Biochemist: The target is a bifunctional inhibitor/plant lipid transfer protein/seed storage helical domain-containing protein from Andropogoneae.

Target sequence: MMYTKVILRLMAFSLVFSMLVTHQACGEEDCYEDKEAVKSRCKKSINIVGNFVEPTAKCCEKVRASNMACICRKITAKEQLLVLSVVKLVQVARKCGNPVAAGSKCGIWTIPPAVGAQA

Starting nanobody, numbered sequentially along the chain: EVQLVESGGGVVQPGGSLRLSCVASRIDLSLRIMAWYRQTPGNQRDWLATILPDGKTYYADSVKGRFTVSRDNAKNTVYLQMNSLRPEDTALYYCRDVVFNYWGQGTLVTVSS

Predicted starting complex, target first:
């Protein structure tokens, strides 16, 4: 009687824990190679210094083939401070025809309605 | 709310000098990438100068040798020293927090005889 209640509690806890672990692991997408390729091919258009430079065809080809929302999630604080402008990256995505949704984050920056994709 | 406020604009003769100031509230400029831009009517904002947290500076070719960007962390202020001003330097001048994309309201510089 008491043994049965303990087993039911352990099974329920195990199921809840498994769902939480699966949920947290679910949706993790590996876009590391695409992020590094976009950083390389779009370097002049996403640098932290100077005017915006229109993306090249080679840059846009990779951007169109990439999950830009995933790339935005994978940008580190160090990259955003030292390597690339997320403002320019979002602008590149828009100009290449693969915009990131307004209201989502790119790195630590929240995309305003005037810059991001339509809902 | 972050605010950047430019000041120091005005009317100056060709060959003259002006010093622009950009004062920030609610952010610590010592850790920020800060830049100056200018804009003439009908044109996009044009980059002039950038200062990094470590003090490195970068300049557009059109202003190199005439303009100097600097920072005073104690006053939470970024400056643009503009020397040897020309009529084509007439514009609305903005400061910007590059990473977070905050802009000031601008300060007008007019270079006219």
């Amino acid at each position: 009687m008491m043994y049965t209640k303990v087993i039911l509690r352990l099974m329920a806890f195990s199921l809840v824990f498994s769902m939480l672990v699966t949920h947290q692991a679910c949706g993790e997408e590996d876009c590391y190679e695409d992020k590094e390729a976009v950083k390389s091919r779009c370097k002049k258009s996403i640098n932290i210094v100077g005017n915006f430079v229109e993306p090249t065809a080679k840059c846009c080809e990779k951007v169109r083939a990439s999950n830009m929302a995933c790339i935005c999630r994978k940008i580190t604080a160090k990259e955003q401070l030292l390597v690339l402008s997320v403002v320019k990256l979002v602008q590149v995505a828009r100009k290449c025809g693969n915009p990131v949704a307004a209201g989502s984050k790119c790195g630590i920056w929240t995309i305003p309605p005037a810059v991001g994709a339509q809902a | 709310e972050v605010q950047l406020v430019e000041s120091g604009g005005g009317v100056v003769q060709p060959g003259g000098s002006l010093r622009l100031s950009c004062v920030a509230s609610r952010i610590d400029l010592s850790l920020r990438i800060m830049a100056w831009y200018r804009q003439t009517p009908g044109n996009q904002r044009d980059w002039l100068a950038t200062i990094l947290p470590d003090g490195k500076t970068y300049y557009a070719d059109s202003v190199k040798g005439r303009f100097t960007v600097s920072r005073d962390n104690a006053k939470n202020t970024v400056y643009l020293q503009m020397n040897s001003l020309r009529p084509e330097d007439t514009a609305l001048y903005y400061c910007r927090d590059v990473v977070f994309n905050y802009w000031g309201q601008g300060t007008l510089v007019t270079v006219s005889s």

Structural biologist: All structures and binding changes here are computed predictions for each variant, not measurements.

Biochemist: Is the target predicted to be bound less tightly after changing the nanobody's phenylalanine 100 to leucine?

Structural biologist: No, more tightly, and this becomes the running best. In CDR3, Leu100 lies against the target's Ile108, as the phenylalanine does, and adds a backbone hydrogen bond to the target's Trp109. That bond needs no particular side chain, so the gain may reflect how the loop settles.

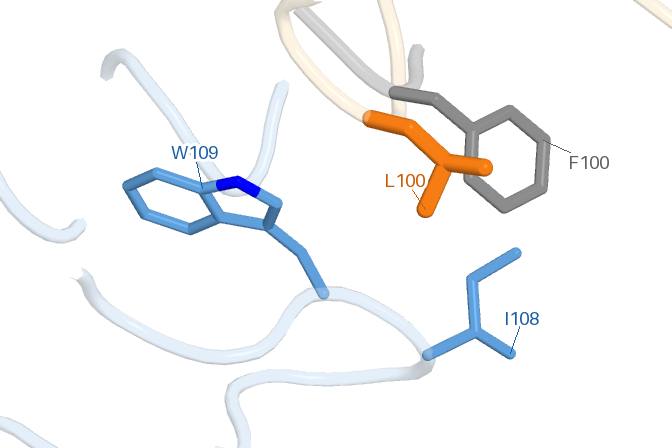
Phenylalanine 100 to leucine beside Ile108 and Trp109, with the old side chain gray, the new one orange and target residues blue. Here and below, any dashes link polar atoms that lie close in one sampled model; only those that persist from model to model count as bonds in the text.

Biochemist: Take aspartate 54 to serine, valine 99 to glutamine and asparagine 101 to aspartate together. Is the prediction better, worse or a tie?

Structural biologist: Far better, and all three carry forward. Position 54, in CDR2, has no steady contact either way. In CDR3, Val99 rests on the target's Gln80 and Ile108, whereas Gln99 only brushes those two and Leu81, Val86, Val87 and Trp109. Asp101 keeps the contacts with Val87 and Trp109, and the nanobody's Pro53 now meets Leu81. No single change can take the credit.

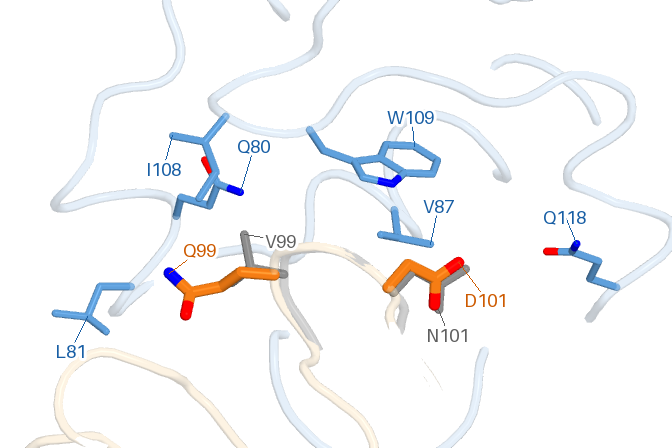
Valine 99 to glutamine and asparagine 101 to aspartate, with the target's Gln80, Leu81, Val87, Ile108 and Trp109.

Biochemist: Does threonine 50 to proline enhance predicted binding?

Structural biologist: No, it greatly diminishes it. Thr50, in CDR2, touches the target's Val49, but the proline variant cannot be placed reliably. Proline restricts the backbone and lacks an amide hydrogen, so it may distort this part of the nanobody.

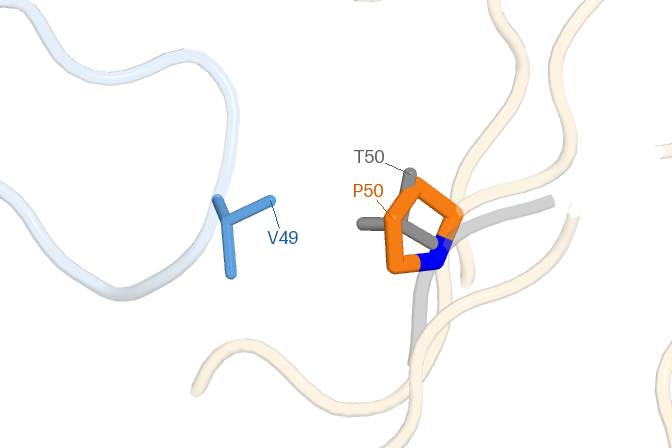
Threonine 50 to proline, with the target's Val49.

Biochemist: Is binding expected to loosen with glutamine 99 to asparagine, leucine 100 to histidine and aspartate 101 to tyrosine?

Structural biologist: Yes, by a lot. Asn99 hydrogen-bonds to the target's backbone at Gln80 and Val86, and the nanobody's Val98 gains a backbone bond to Ser85. But His100 gives up Ile108 and the Trp109 bond, merely grazing Val87, while Tyr101 keeps Trp109 and trades Val87 for Val115. Losing the hold at 100 may outweigh the new bonds, though the changes can't be separated.

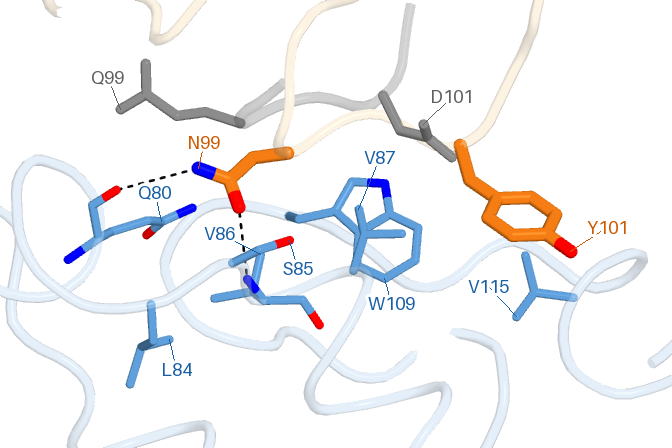
Glutamine 99 to asparagine and aspartate 101 to tyrosine, with target residues including Gln80, Val86, Val87, Trp109 and Val115.

Biochemist: How would you tag tyrosine 58 to phenylalanine: better, worse or tie?

Structural biologist: A predicted tie, so Tyr58 stays. Either ring at this CDR2 position sits against the target's Val49, suggesting that the hydroxyl adds little.

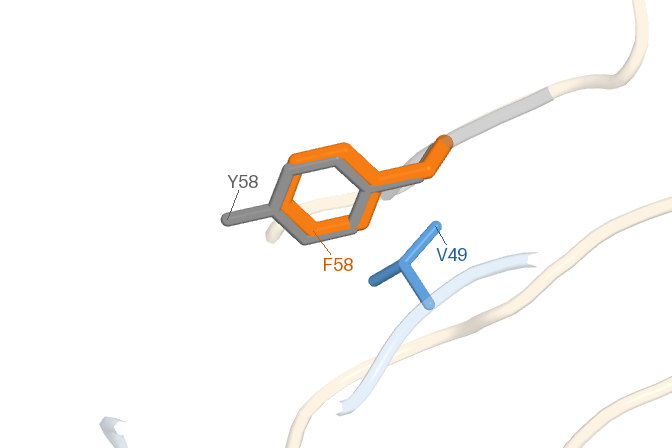
Tyrosine 58 to phenylalanine, with the target's Val49.

Biochemist: Is modelled binding enhanced by glutamine 99 to leucine?

Structural biologist: No, it is diminished. Leucine settles onto the target's Gln80 and Leu81, replacing glutamine's light, widespread touches. An unbranched side chain with a neutral polar tip may suit this spot better than a purely hydrophobic one.

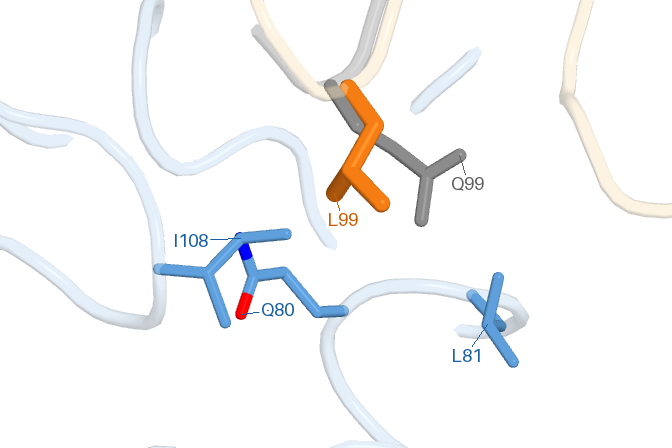
Glutamine 99 to leucine, with the target's Gln80, Leu81 and Ile108.

Biochemist: Should we expect a weaker hold after isoleucine 33 to glutamine?

Structural biologist: No, about an equal one is predicted, and Ile33 stays. In CDR1, isoleucine leans on the target's Leu81, while glutamine hydrogen-bonds to that residue's backbone. The nanobody's Trp47 loses its packing against Asn51, and Leu100 its bond to Trp109, so gains and losses may cancel.

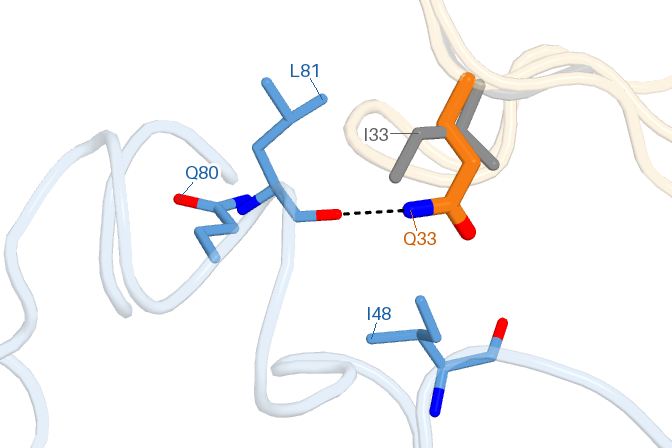
Isoleucine 33 to glutamine, with the target's Ile48, Gln80 and Leu81.

Biochemist: Better, worse or a tie for leucine 100 to tyrosine?

Structural biologist: The prediction is a tie, leaving Leu100 in place. Tyrosine keeps both the Ile108 contact and the backbone bond to Trp109. The nanobody's Leu52 also closes on the target's Ile48, and Gln99 bonds to the backbone of Gln80 and Leu84. Why these additions bring no gain is unclear.

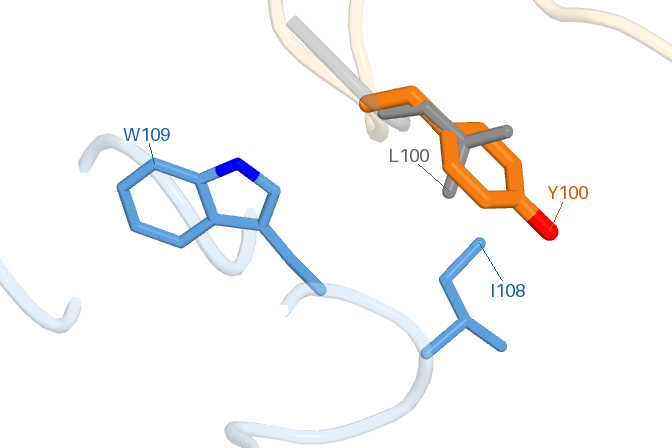
Leucine 100 to tyrosine, with the target's Ile108 and Trp109.

Biochemist: Does isoleucine 33 to tryptophan improve computed binding?

Structural biologist: No, it falls sharply. Tryptophan keeps the target's Leu81, bonds to its backbone and reaches Ile48. However, the nanobody shifts on the target, Pro53 leaves Leu81, and Leu100 loses its Trp109 bond. The ring is probably too bulky for the original arrangement.

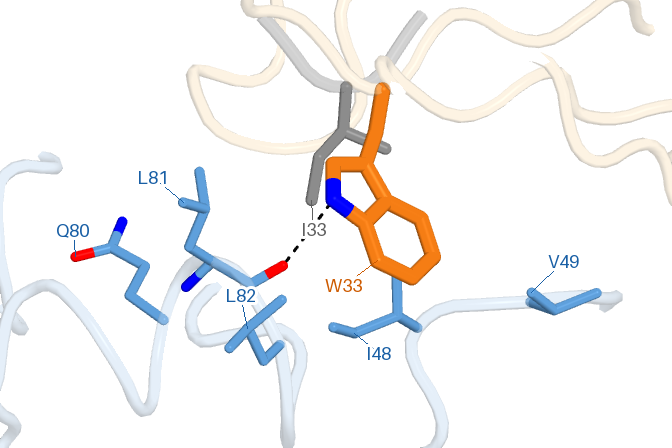
Isoleucine 33 to tryptophan, with the target's Ile48, Val49, Gln80, Leu81 and Leu82.

Biochemist: Is the target bound less tightly in the prediction for valine 98 to phenylalanine?

Structural biologist: Yes, much less tightly. Val98, in CDR3, just skims the target's Ile48 and Val87, and with phenylalanine no dependable binding arrangement emerges. Light contact evidently need not mean room for a ring.

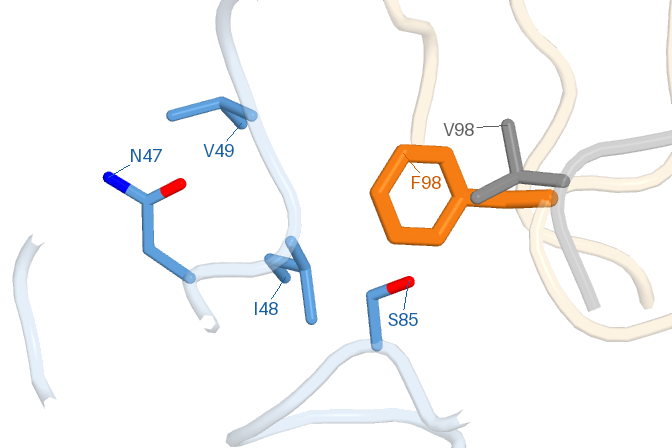
Valine 98 to phenylalanine, with the target's Asn47, Ile48, Val49 and Ser85.

Biochemist: Which tag fits glutamine 99 to tyrosine?

Structural biologist: Far worse, as modelled. Tyrosine contacts the target's Gln80 and bonds to its backbone, but Leu100 loses both Ile108 and Trp109, and Pro53 loses Leu81. Accommodating the ring seems to pull its neighbors away.

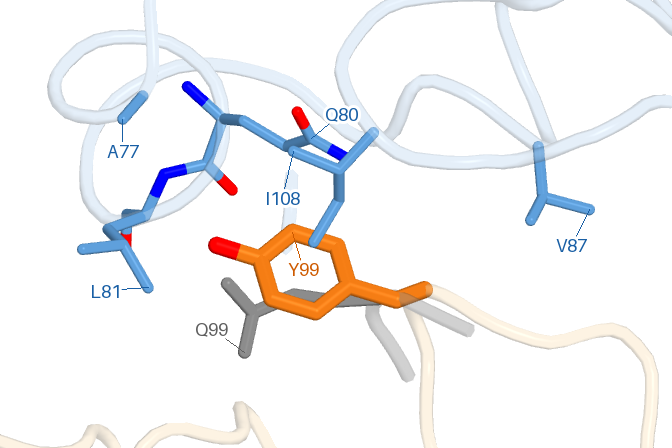
Glutamine 99 to tyrosine, with the target's Ala77, Gln80, Leu81, Val87 and Ile108.

Biochemist: Is predicted binding enhanced by combining tyrosine 58 to serine, glutamine 99 to phenylalanine and aspartate 101 to leucine?

Structural biologist: No, it is heavily diminished, and the variant has no trustworthy placement. It removes the ring beside the target's Val49, puts a ring where tyrosine fares badly, and replaces the charged residue beside Val87 and Trp109. Any of these could be responsible.

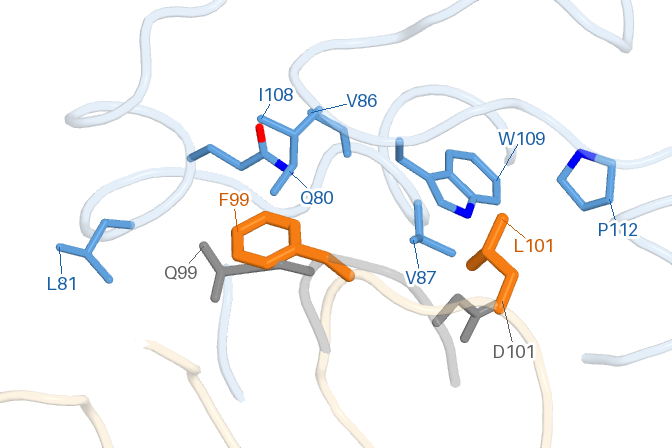
Glutamine 99 to phenylalanine and aspartate 101 to leucine, laid onto the earlier design's pose, with target residues including Gln80, Leu81, Val87 and Trp109.

Biochemist: Is the grip expected to weaken with isoleucine 33 to glutamate?

Structural biologist: Yes, greatly. In place of isoleucine's contact with the target's Leu81, there is no convincing docked position at all. Similarly sized glutamine is tolerated, which points to the charge: a carboxylate is costly to bury beside leucine and cannot donate a hydrogen bond to a backbone carbonyl.

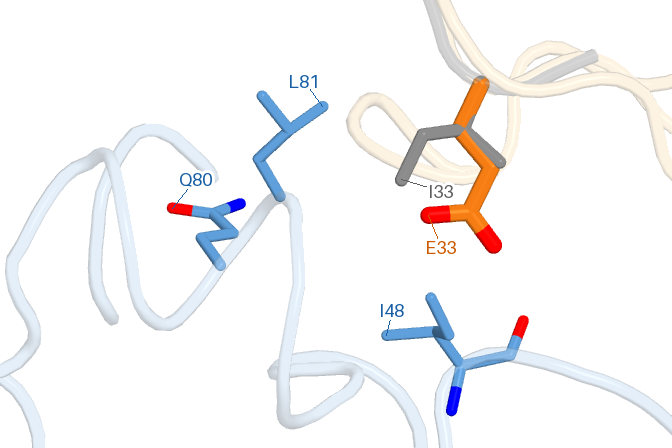
Isoleucine 33 to glutamate, laid onto the earlier design's pose, with the target's Ile48, Gln80 and Leu81.

Biochemist: And leucine 52 to phenylalanine: better, worse or a tie?

Structural biologist: Better by the prediction, and it becomes the running best. In CDR2, Leu52 hardly reaches the target's Ile48, whereas Phe52 lies against both Ile48 and Val49. The broader ring probably covers more of this hydrophobic loop.

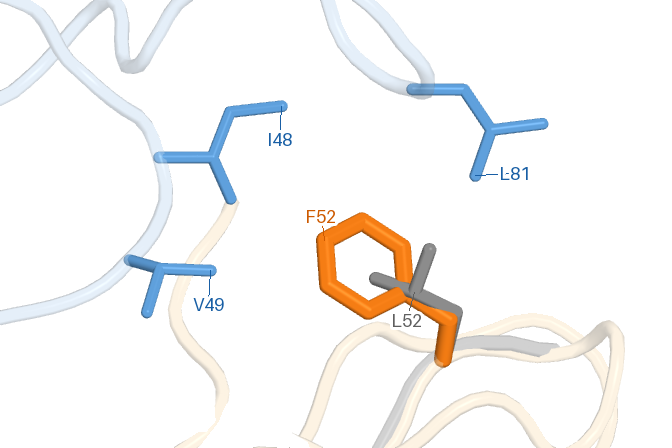
Leucine 52 to phenylalanine, with the target's Ile48, Val49 and Leu81.

Biochemist: Does glutamine 99 to glycine strengthen modelled binding?

Structural biologist: No, it weakens it severely. Glycine makes a backbone hydrogen bond to the target's Gln80, but glutamine's other light contacts vanish. Together they may matter more than they appear to, and glycine may also make CDR3 too flexible.

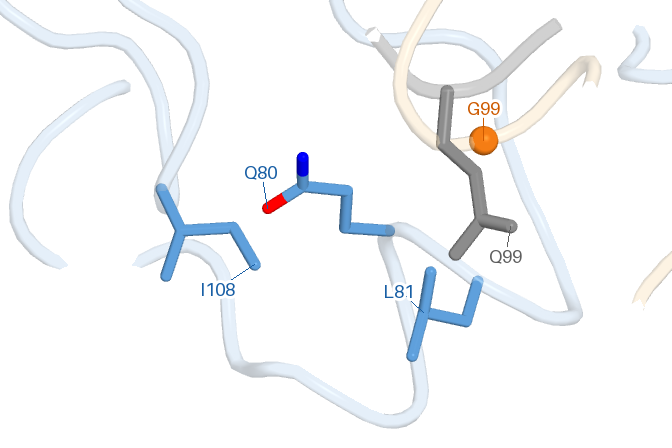
Glutamine 99 to glycine, with the target's Gln80, Leu81 and Ile108.

Biochemist: Is predicted binding less tight after changing leucine 100 back to phenylalanine?

Structural biologist: No, about equally tight, so Leu100 stays. Phenylalanine now keeps both the contact with the target's Ile108 and the backbone bond to Trp109. Leucine's advantage in the first round therefore seems to depend on the surrounding residues.

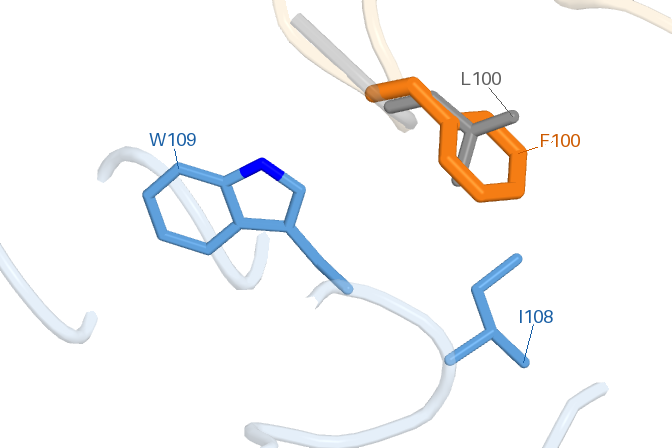
Leucine 100 to phenylalanine, with the target's Ile108 and Trp109.

Biochemist: What is the tag for isoleucine 33 to tyrosine?

Structural biologist: It is predicted to be far worse. In the running best, Ile33 touches the target's Ile48 as well as Leu81. Tyrosine keeps both and bonds to the Leu81 backbone, but Phe52 comes off Ile48 and Pro53 off Leu81. Like tryptophan, it seems to crowd out CDR2.

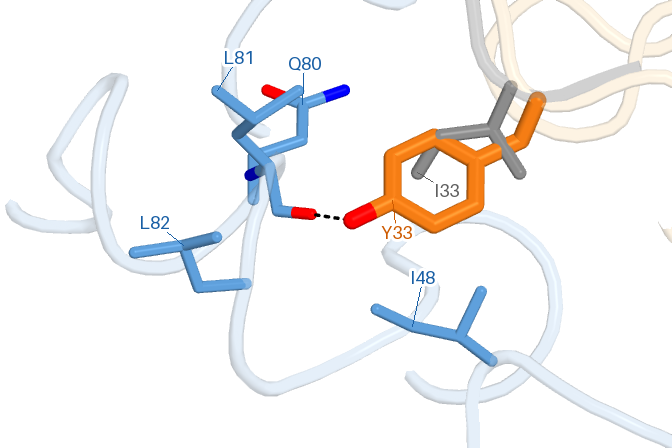
Isoleucine 33 to tyrosine, with the target's Ile48, Gln80, Leu81 and Leu82.

Biochemist: Is computed binding enhanced by tyrosine 58 to leucine?

Structural biologist: No, diminished. Leucine still meets the target's Val49, but the nanobody's Trp47 no longer presses against Asn51. Since phenylalanine ties with tyrosine, the flat ring probably matters, perhaps by supporting Trp47.

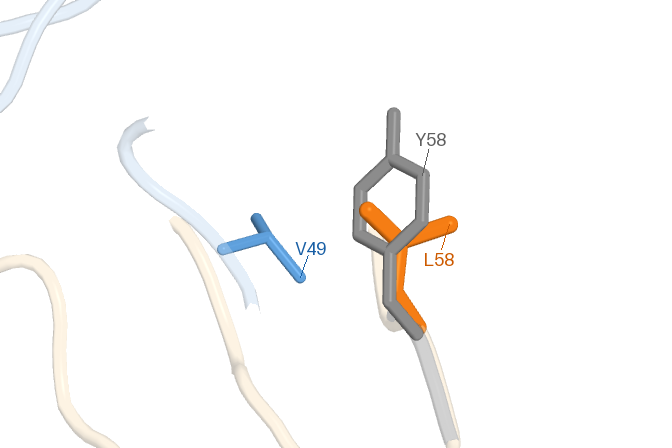
Tyrosine 58 to leucine, with the target's Val49.

Biochemist: Is the target expected to be held less tightly after glutamine 99 to lysine?

Structural biologist: Yes, far less tightly. Lysine lies along the target's Gln80, Leu81 and Ile108, while Ile33 and Pro53 both lose Leu81. Its length may disturb that patch, and none of those target residues offers an opposite charge.

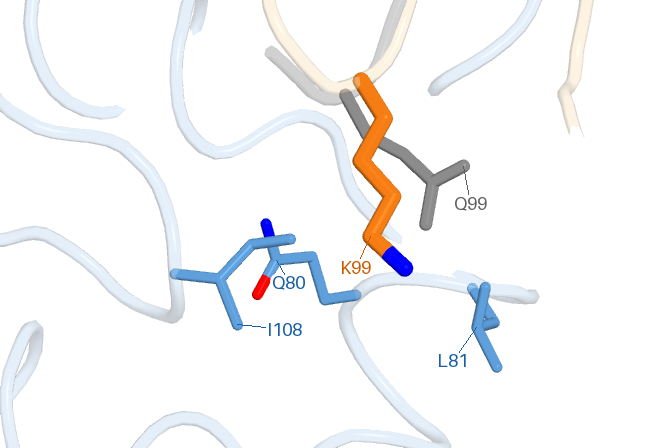
Glutamine 99 to lysine, with the target's Gln80, Leu81 and Ile108.

Biochemist: Which design comes out best overall?

Structural biologist: The one carrying Phe52, Ser54, Gln99, Leu100 and Asp101. It is predicted to bind far better than the starting nanobody, with a confidently modelled interface.

Final sequence: EVQLVESGGGVVQPGGSLRLSCVASRIDLSLRIMAWYRQTPGNQRDWLATIFPSGKTYYADSVKGRFTVSRDNAKNTVYLQMNSLRPEDTALYYCRDVQLDYWGQGTLVTVSS

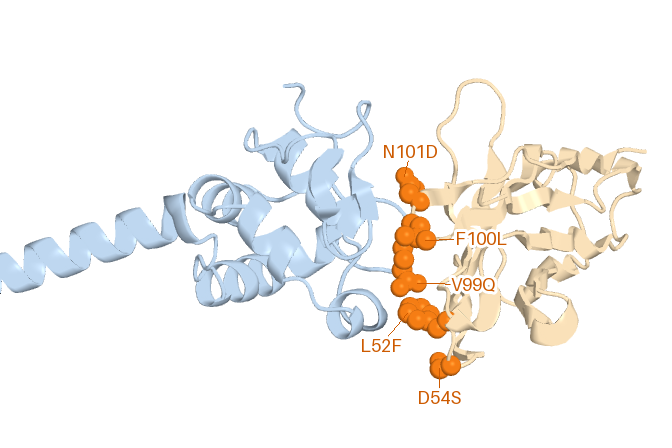
The final complex, with the target pale blue, the nanobody pale orange and side chains that differ from the start as orange spheres.

Biochemist: What does this target want from a binder?

Structural biologist: The predictions favor covering three largely hydrophobic patches. On the target's loop from Ile48 to Asn51, they favor aromatic rings at nanobody positions 52 and 58, alongside Thr50. The framework's Trp47 lies along this loop, and both it and Asp46 hydrogen-bond to Asn51, though neither is varied here.

At the target's helical Leu81, they favor Pro53 and a medium-sized, uncharged residue at 33, either isoleucine or glutamine.

Around the target's Val87, Ile108 and Trp109, they favor leucine, phenylalanine or tyrosine at 100, with its backbone free to bond to Trp109. Gln99 outperforms every replacement tried on its own, while Asp101 and Ser54 are supported only as part of a combination with it.

The predictions argue against large rings at 33, 98 and 99, glutamate at 33, proline at 50, leucine at 58, and leucine, lysine or glycine at 99. They also disfavor gaining a local hydrogen bond at the cost of the neighbors' hydrophobic contacts.